# Nanobody replacements against a bacterial cold-shock protein

The target was a bacterial cold-shock protein, from a family of small proteins that bind single-stranded nucleic acids. The site was a β-sheet face with exposed aromatic side chains, bordered by lysine-bearing loops.

Target sequence: MSTGTVKFFSETKGFGFITPSEGKDLFFHVSQIQGHEPRDGDKVEFEVGESQKGPCAINVQVVD

Starting nanobody sequence: ELQLVESGGGLVQAGGSLTVSCAASGRLSSDFAVGWSRQAPGKERELVAGIFGGDITFYADTVKGRFTISRDNAKNTLYLQMNSLKPEDTAMYYCAAFEYYSSDDITDYWGQGTQVTVSG

In silico complex, binder last:
Amino acid sequence: MSTGTVKFFSETKGFGFITPSEGKDLFFHVSQIQGHEPRDGDKVEFEVGESQKGPCAINVQVVD
Amino acid sequence: ELQLVESGGGLVQAGGSLTVSCAASGRLSSDFAVGWSRQAPGKERELVAGIFGGDITFYADTVKGRFTISRDNAKNTLYLQMNSLKPEDTAMYYCAAFEYYSSDDITDYWGQGTQVTVSG
Repeated sequence: MSTGTVKFFSETKGFGFITPSEGKDLFFHVSQIQGHEPRDGDKVEFEVGESQKGPCAINVQVVD
Repeated sequence: ELQLVESGGGLVQAGGSLTVSCAASGRLSSDFAVGWSRQAPGKERELVAGIFGGDITFYADTVKGRFTISRDNAKNTLYLQMNSLKPEDTAMYYCAAFEYYSSDDITDYWGQGTQVTVSG
């Protein structure tokens, strides 16, 4: 389980990026959101998954 | 530069079915975020369905169980099968693809849209 901050999320486009606590920004797709949709600047927990372009965030959940 | 052309729109009676297609001028690889959005008159464009990672799909709650997104990578074509159509589904349907290299380097590709009108 990793943590980070939502850099942005676009509901209309169905994706966003997370700035993790350590490392490069990670893409996430709307299909990977758990619970309510994140807003820019939200703190999130997530798992690191793999895509053809490298690591991405999966099972993304907004945390308090 | 990627070009997207939608086709297959038209007039259909409520309860009917329609398939819209999106032909791409280049590869729609599995590392693009691709999908369909729609815009009804007087409303904002909304995401209808999307594909990521080849097999992972998303559907808006308003279309779940009625719409199916798919793609044919050999033909560089994205499809939206629409069943049990309702007048509320009337909109311009747009194909979209989003190519990214980083969070700061993203290119949006949108088609010109195909009109779907459901009479009721």

All structures and binding outcomes described here were computed, and none was measured. Residues are numbered sequentially along each chain, not by an antibody scheme.

In the starting model, the binder's third complementarity-determining loop, CDR3, covered target Phe8, Phe15, Phe17 and Phe27 and formed salt bridges to target Lys7 and Lys13. CDR1 met target Gln52 and Lys53, CDR2 lay near target His29 and Ser31, and the framework touched target Thr12.

Each variant was built on and compared with the reference, meaning the best design so far, initially the starting nanobody. Replacements were all in the binder and were carried forward only when a variant became the reference.

## Phe98Trp and Asp104Thr

With Phe98Trp and Asp104Thr in CDR3, the variant scored far below the reference. Phe98 had rested against target Lys13 and Phe15, and Asp104 had formed a salt bridge with target Lys7. The variant could not be placed reliably on the target, so the effects of a larger ring and a lost charge remained unresolved.

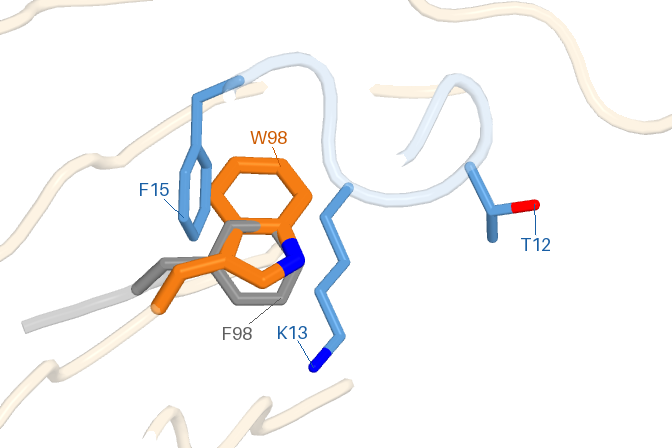
Phe98Trp, with the old side chain in gray, the new one in orange, and target Thr12, Lys13 and Phe15 in blue. The close-ups each come from a single predicted structure, whose polar contacts are dashed; the text counts only contacts that most of the models share.

## Ser103Arg

Ser103Arg in CDR3 gave a poorer predicted binder. Serine had hydrogen-bonded to target Lys7 and Asp25 while touching target Phe17. No dependable complex emerged for arginine, but a long, positive side chain may have been hard to accommodate beside the lysine.

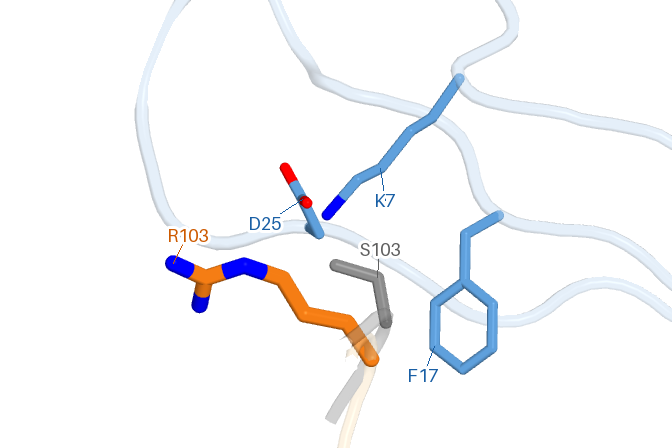
Ser103Arg with target Lys7, Phe17 and Asp25.

## Ile51Tyr and Phe98Gln

Combining Ile51Tyr in CDR2 with Phe98Gln in CDR3 produced a much poorer predicted binder. Ile51 had only grazed target His29, whereas Phe98 had lain against target Lys13 and Phe15. Exchanging that ring for a polar amide was a plausible cost, although the new binding geometry was uncertain and neither replacement was isolated.

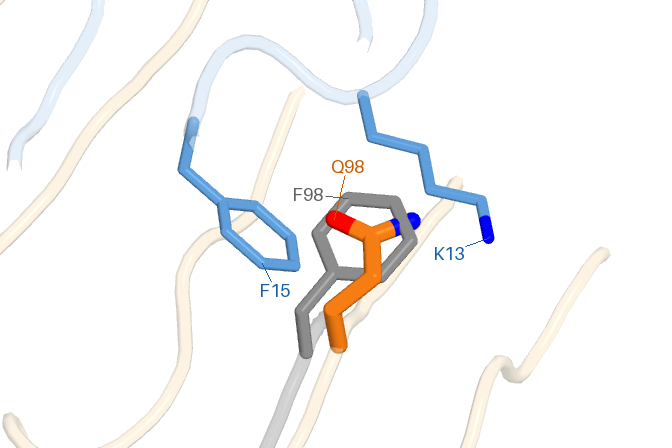
Phe98Gln with target Lys13 and Phe15.

## Ile56Val and Ser103Ile

The variant carrying Ile56Val in CDR2 and Ser103Ile in CDR3 scored below the reference. Position 56 stayed in marginal contact with target Ser31 and Gln32. Ile103 touched target Lys7, Phe8 and Phe17 but lacked serine's hydrogen bonds, and binder Asp104 lost its salt bridge to Lys7. These polar losses seemed the likelier explanation.

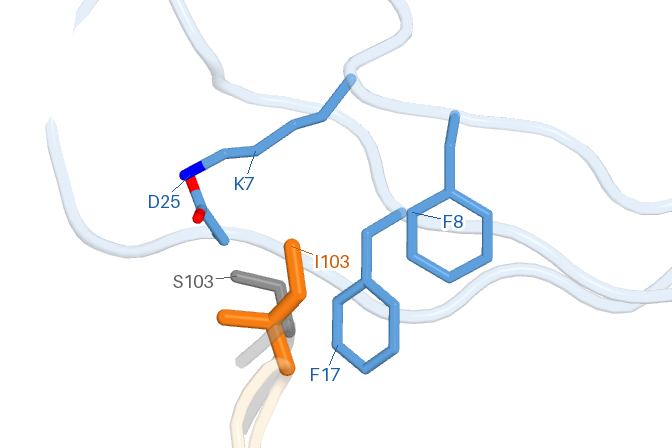
Ser103Ile with target Lys7, Phe8, Phe17 and Asp25.

## Ala33Val

Ala33Val in CDR1 scored above the reference and was carried forward. Alanine had scarcely reached target Phe15, Phe27 and His29, whereas valine packed against both phenylalanines. Its extra methyl groups probably filled a small hydrophobic gap over the sheet.

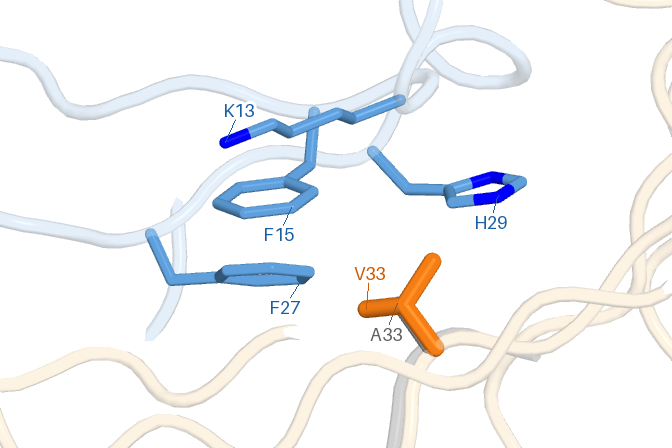
Ala33Val with target Lys13, Phe15, Phe27 and His29.

## Phe52Ser and Phe58Ser

The CDR2 pair Phe52Ser and Phe58Ser made a poorer predicted binder than the new Val33 reference. Phe52 had contacted target Phe27, His29 and Ser51, of which serine kept only His29. At position 58, serine retained target Ser31 but lost Val30. The small polar side chains apparently left useful surface uncovered.

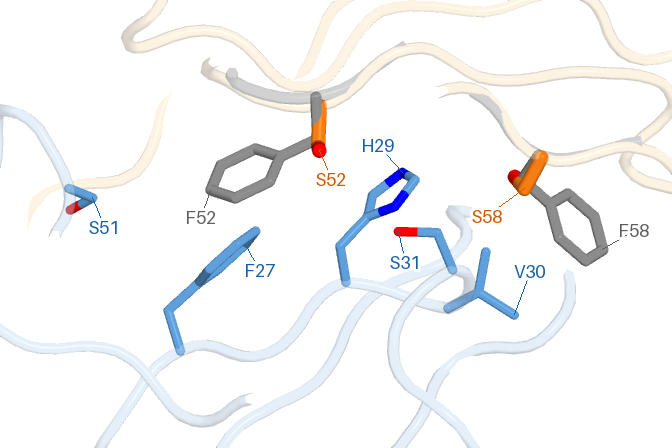
Phe52Ser and Phe58Ser with target Phe27, His29, Val30, Ser31 and Ser51.

## Val33Tyr and Ile106Asp

Together, Val33Tyr in CDR1 and Ile106Asp in CDR3 scored far below the reference. Val33 had sat against target Phe15 and Phe27, and Ile106 against target Phe8 and Phe15. The variant's placement was too uncertain to read contacts from. Tyrosine may have crowded the interface, and aspartate may have been costly to bury against nonpolar rings.

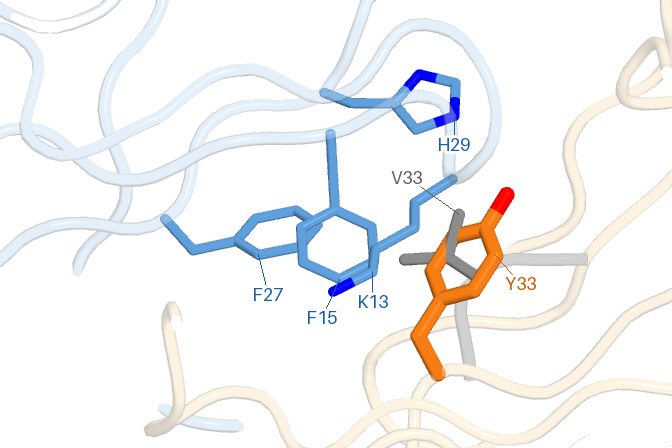
Val33Tyr with target Lys13, Phe15, Phe27 and His29.

## Phe98Gly

On its own, Phe98Gly in CDR3 yielded a much poorer predicted binder. Packing against target Lys13 and Phe15 disappeared, and glycine made no consistent contact. Binder Asp108 gained packing against Lys13, while framework Arg45 lost target Thr12. The ring appeared to be an important anchor, though glycine may also have loosened the loop.

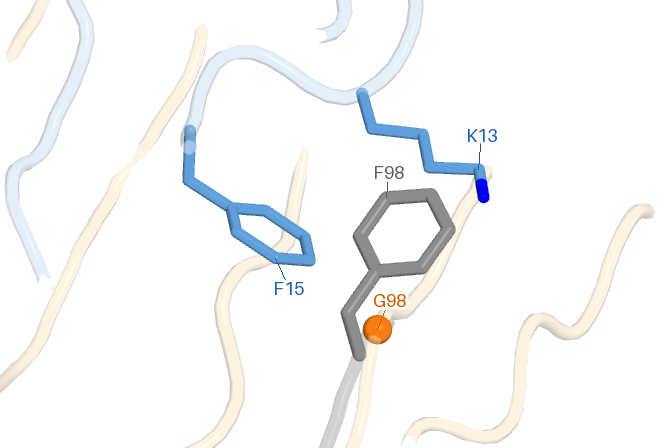
Phe98Gly with target Lys13 and Phe15.

## Ser102Tyr

The CDR3 variant Ser102Tyr scored far below the reference. Serine had only brushed target Phe17, and no trustworthy arrangement was found with tyrosine. The contacts did not explain so large a drop.

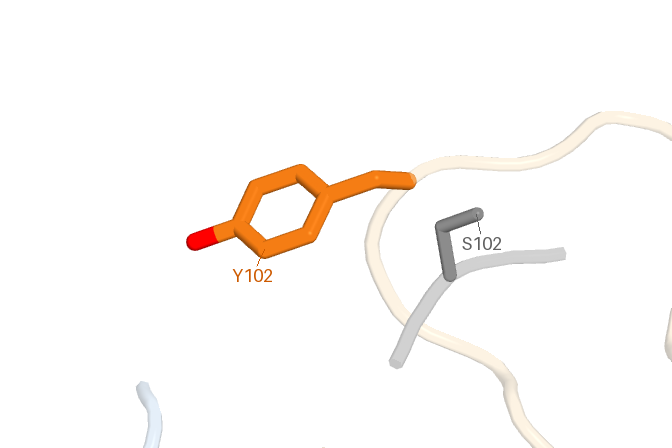
Ser102Tyr, with no target residue close enough to be drawn.

## Phe52Trp and Phe58Tyr

Phe52Trp and Phe58Tyr in CDR2 gave a better predicted binder, which became the reference. Trp52 kept target Phe27 and His29, gave up Ser51, and reached Gln32 and Cys56. Tyr58 covered target Val30 and Ser31 as phenylalanine had. The broader tryptophan ring offered a plausible explanation, but the gain could be assigned only to the pair.

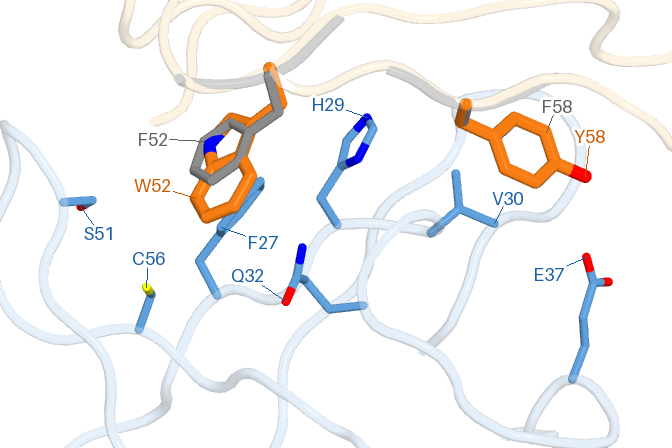
Phe52Trp and Phe58Tyr with target residues including Phe27, His29, Val30, Gln32 and Cys56.

## Tyr58Arg and Ser103Thr

Tyr58Arg in CDR2 with Ser103Thr in CDR3 scored far below the reference, which now held Val33, Trp52 and Tyr58. Arg58 kept target Val30 and Ser31 and added a salt bridge to target Glu37. Thr103 still hydrogen-bonded to target Lys7 but no longer to Asp25, and binder Asp104 lost its pairing with Lys7. Disturbance of this polar network may have outweighed any benefit from the new salt bridge.

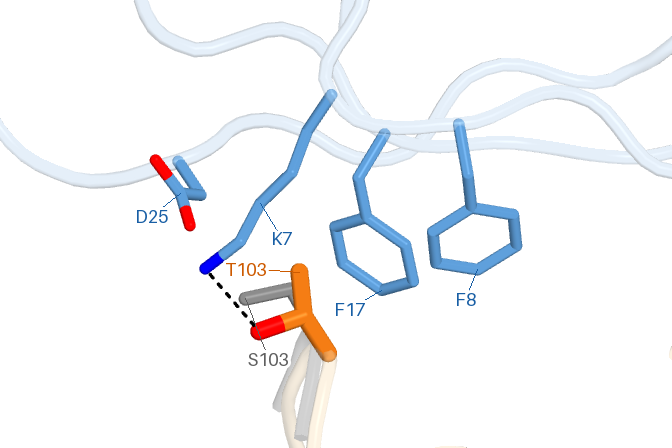
Ser103Thr with target Lys7, Phe8, Phe17 and Asp25.

## Phe98Trp

Tried alone, Phe98Trp in CDR3 was a much poorer predicted binder. Tryptophan still met target Lys13 and Phe15, but framework Arg45 and Leu47 both lost contact with target Thr12. The larger ring may have pushed that target loop away from the framework, suggesting that fit mattered here beyond simply being aromatic.

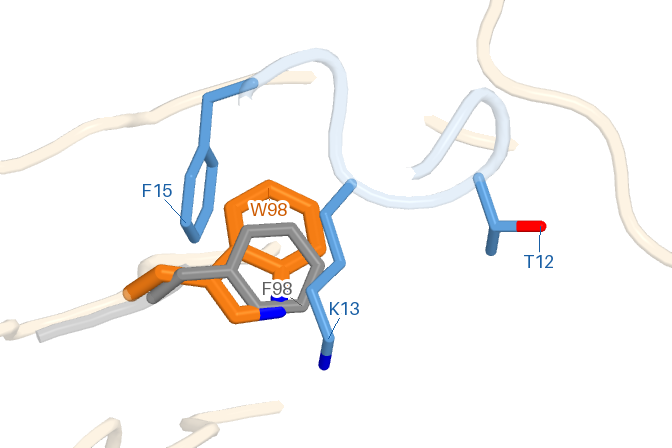
Phe98Trp with target Thr12, Lys13 and Phe15.

## Tyr58Thr and Phe98Leu

With Tyr58Thr in CDR2 and Phe98Leu in CDR3, the design scored far below the reference. Thr58 kept target Val30 and Ser31, and Leu98 kept target Lys13 and Phe15. However, binder Val33 lost target Phe15, and binder Leu47 lost target Thr12. The smaller side chains may have reached the same partners without supporting the surrounding packing.

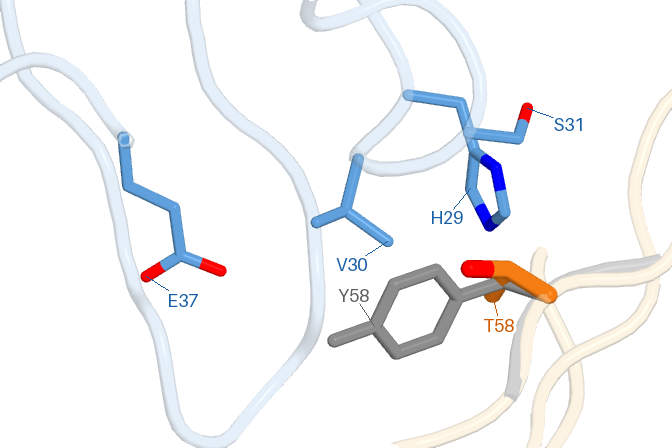
Tyr58Thr with target His29, Val30, Ser31 and Glu37.

## Glu99Asp and Asp108Glu

The CDR3 replacements Glu99Asp and Asp108Glu scored above the reference, and both were carried forward. Glu99 had made only glancing contact with target Lys53, whereas the shorter Asp99 formed a salt bridge to it. Glu108 preserved the salt bridge to target Lys13 and added packing against it. With charge unchanged, the gain probably came from better placement of one or both acidic side chains.

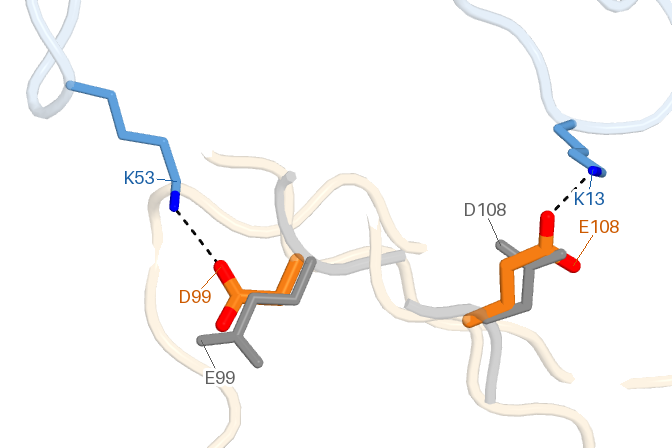
Glu99Asp and Asp108Glu with target Lys13 and Lys53.

## Tyr100Asn and Ser103Tyr

Tyr100Asn and Ser103Tyr in CDR3 made a much poorer predicted binder than the updated reference. Tyr100 had packed against target Phe17, Phe27 and Lys53, with a backbone hydrogen bond to Lys53; asparagine kept only Phe27. Tyr103 touched target Lys7, Phe8 and Phe17 without serine's hydrogen bonds.

Binder Tyr101 gained contact with target Lys53, but binder Asp31, Ser37 and Asp104 lost interactions with target Gln52, Thr12 and Lys7, respectively. Such scattered losses suggested a shift across the interface.

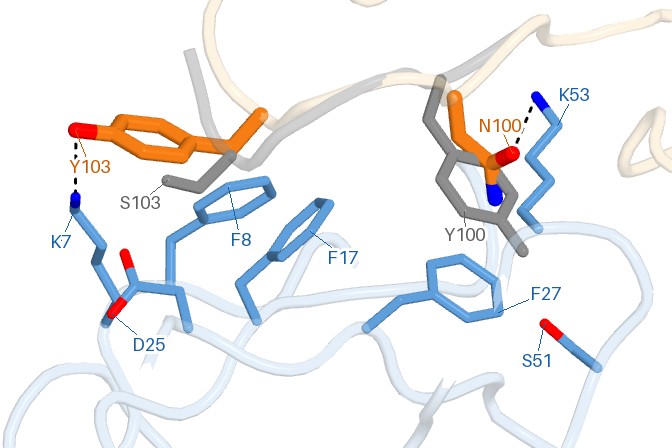
Tyr100Asn and Ser103Tyr with target residues including Lys7, Phe17, Asp25, Phe27 and Lys53.

## Asp99Gly

Asp99Gly in CDR3 scored below the reference. The salt bridge to target Lys53 vanished with no stable contact in its place, and binder Asp31 lost its packing against target Gln52. This supported a useful role for the aspartate, although added backbone flexibility could also have contributed.

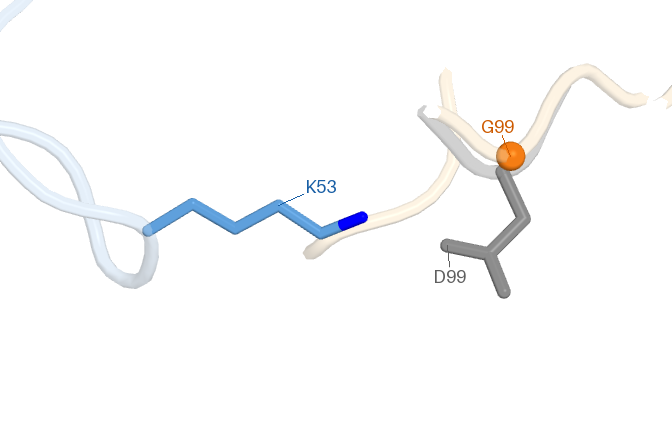
Asp99Gly with target Lys53.

## Tyr100Gly and Ser103Trp

Pairing Tyr100Gly with Ser103Trp in CDR3 resulted in a much poorer predicted binder. Gly100 lost target Phe17 and Phe27 and hardly reached Lys53. Trp103 kept a hydrogen bond to target Asp25 but not to Lys7, which also lost its salt bridge from binder Asp104. Binder Tyr101 picked up target Phe27, Ser51 and Lys53, apparently without making up the difference.

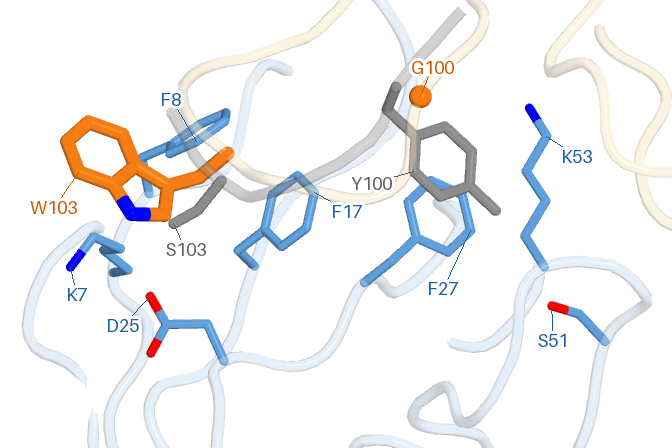
Tyr100Gly and Ser103Trp with target residues including Lys7, Phe17, Asp25, Phe27 and Lys53.

## Phe98Leu and Tyr100His

The CDR3 combination of Phe98Leu and Tyr100His scored far below the reference. Leu98 retained target Lys13 and Phe15. His100 kept target Phe27 and the backbone hydrogen bond to Lys53, but no longer packed against Phe17 or Lys53. Binder Val33 lost target Phe15, and framework Ser37 and Arg45 lost their interactions with target Thr12. Reduced coverage of the aromatic face was a likely cause, with neither replacement isolated.

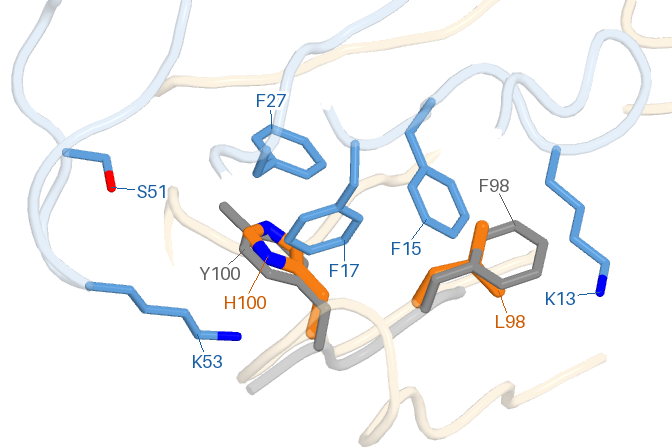
Phe98Leu and Tyr100His with target residues including Lys13, Phe15, Phe17, Phe27 and Lys53.

## Ala33Val, Phe52Trp, Phe58Tyr, Glu99Asp and Asp108Glu together

The best design overall carried these five replacements and was a far better predicted binder than the starting nanobody. Its interface was modelled with moderate confidence.

Final sequence: ELQLVESGGGLVQAGGSLTVSCAASGRLSSDFVVGWSRQAPGKERELVAGIWGGDITYYADTVKGRFTISRDNAKNTLYLQMNSLKPEDTAMYYCAAFDYYSSDDITEYWGQGTQVTVSG

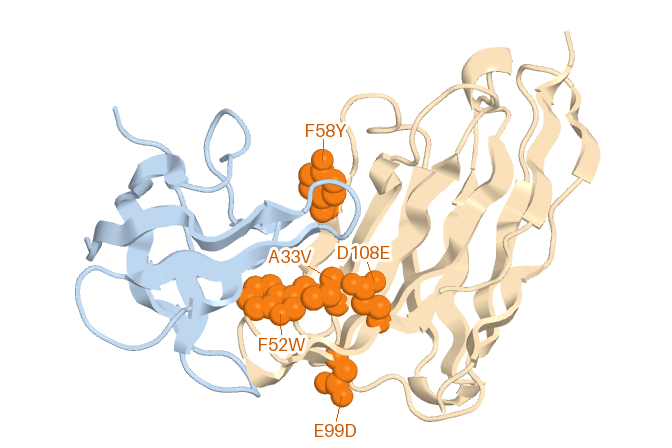
The final complex, with the target in pale blue, the binder in pale orange, and side chains that differ from the start as orange spheres.

## What the predictions favored

Over the target's aromatic face, the predictions favored closely fitted hydrophobic side chains. Binder Phe98, against target Lys13 and Phe15, had the clearest support, since glycine and tryptophan each scored far below it as single replacements. Valine suited position 33 better than alanine. Tyr100 spanned target Phe17 and Phe27, while Trp52 and Tyr58 extended coverage toward target His29 through Gln32, though the evidence for these three came from paired replacements.

Around that face, the favored design matched the target's lysines with acidic binder residues: Asp31 and Asp99 with Lys53, Asp104 with Lys7, and Glu108 with Lys13. Position 103 appeared to need serine's small hydroxyl side chain to link target Lys7 and Asp25. Every variant with something larger there scored below its reference, and all those with an interpretable complex lost the Asp104 salt bridge, although only arginine was tried alone.

The predictions argued against enlarging Ser103, placing tyrosine at position 102, stripping the CDR2 rings, or exchanging Phe98 or Tyr100. They also suggested preserving the contacts of framework Ser37, Arg45 and Leu47 with target Thr12, because several poorer predicted binders kept their local contacts while losing some of these.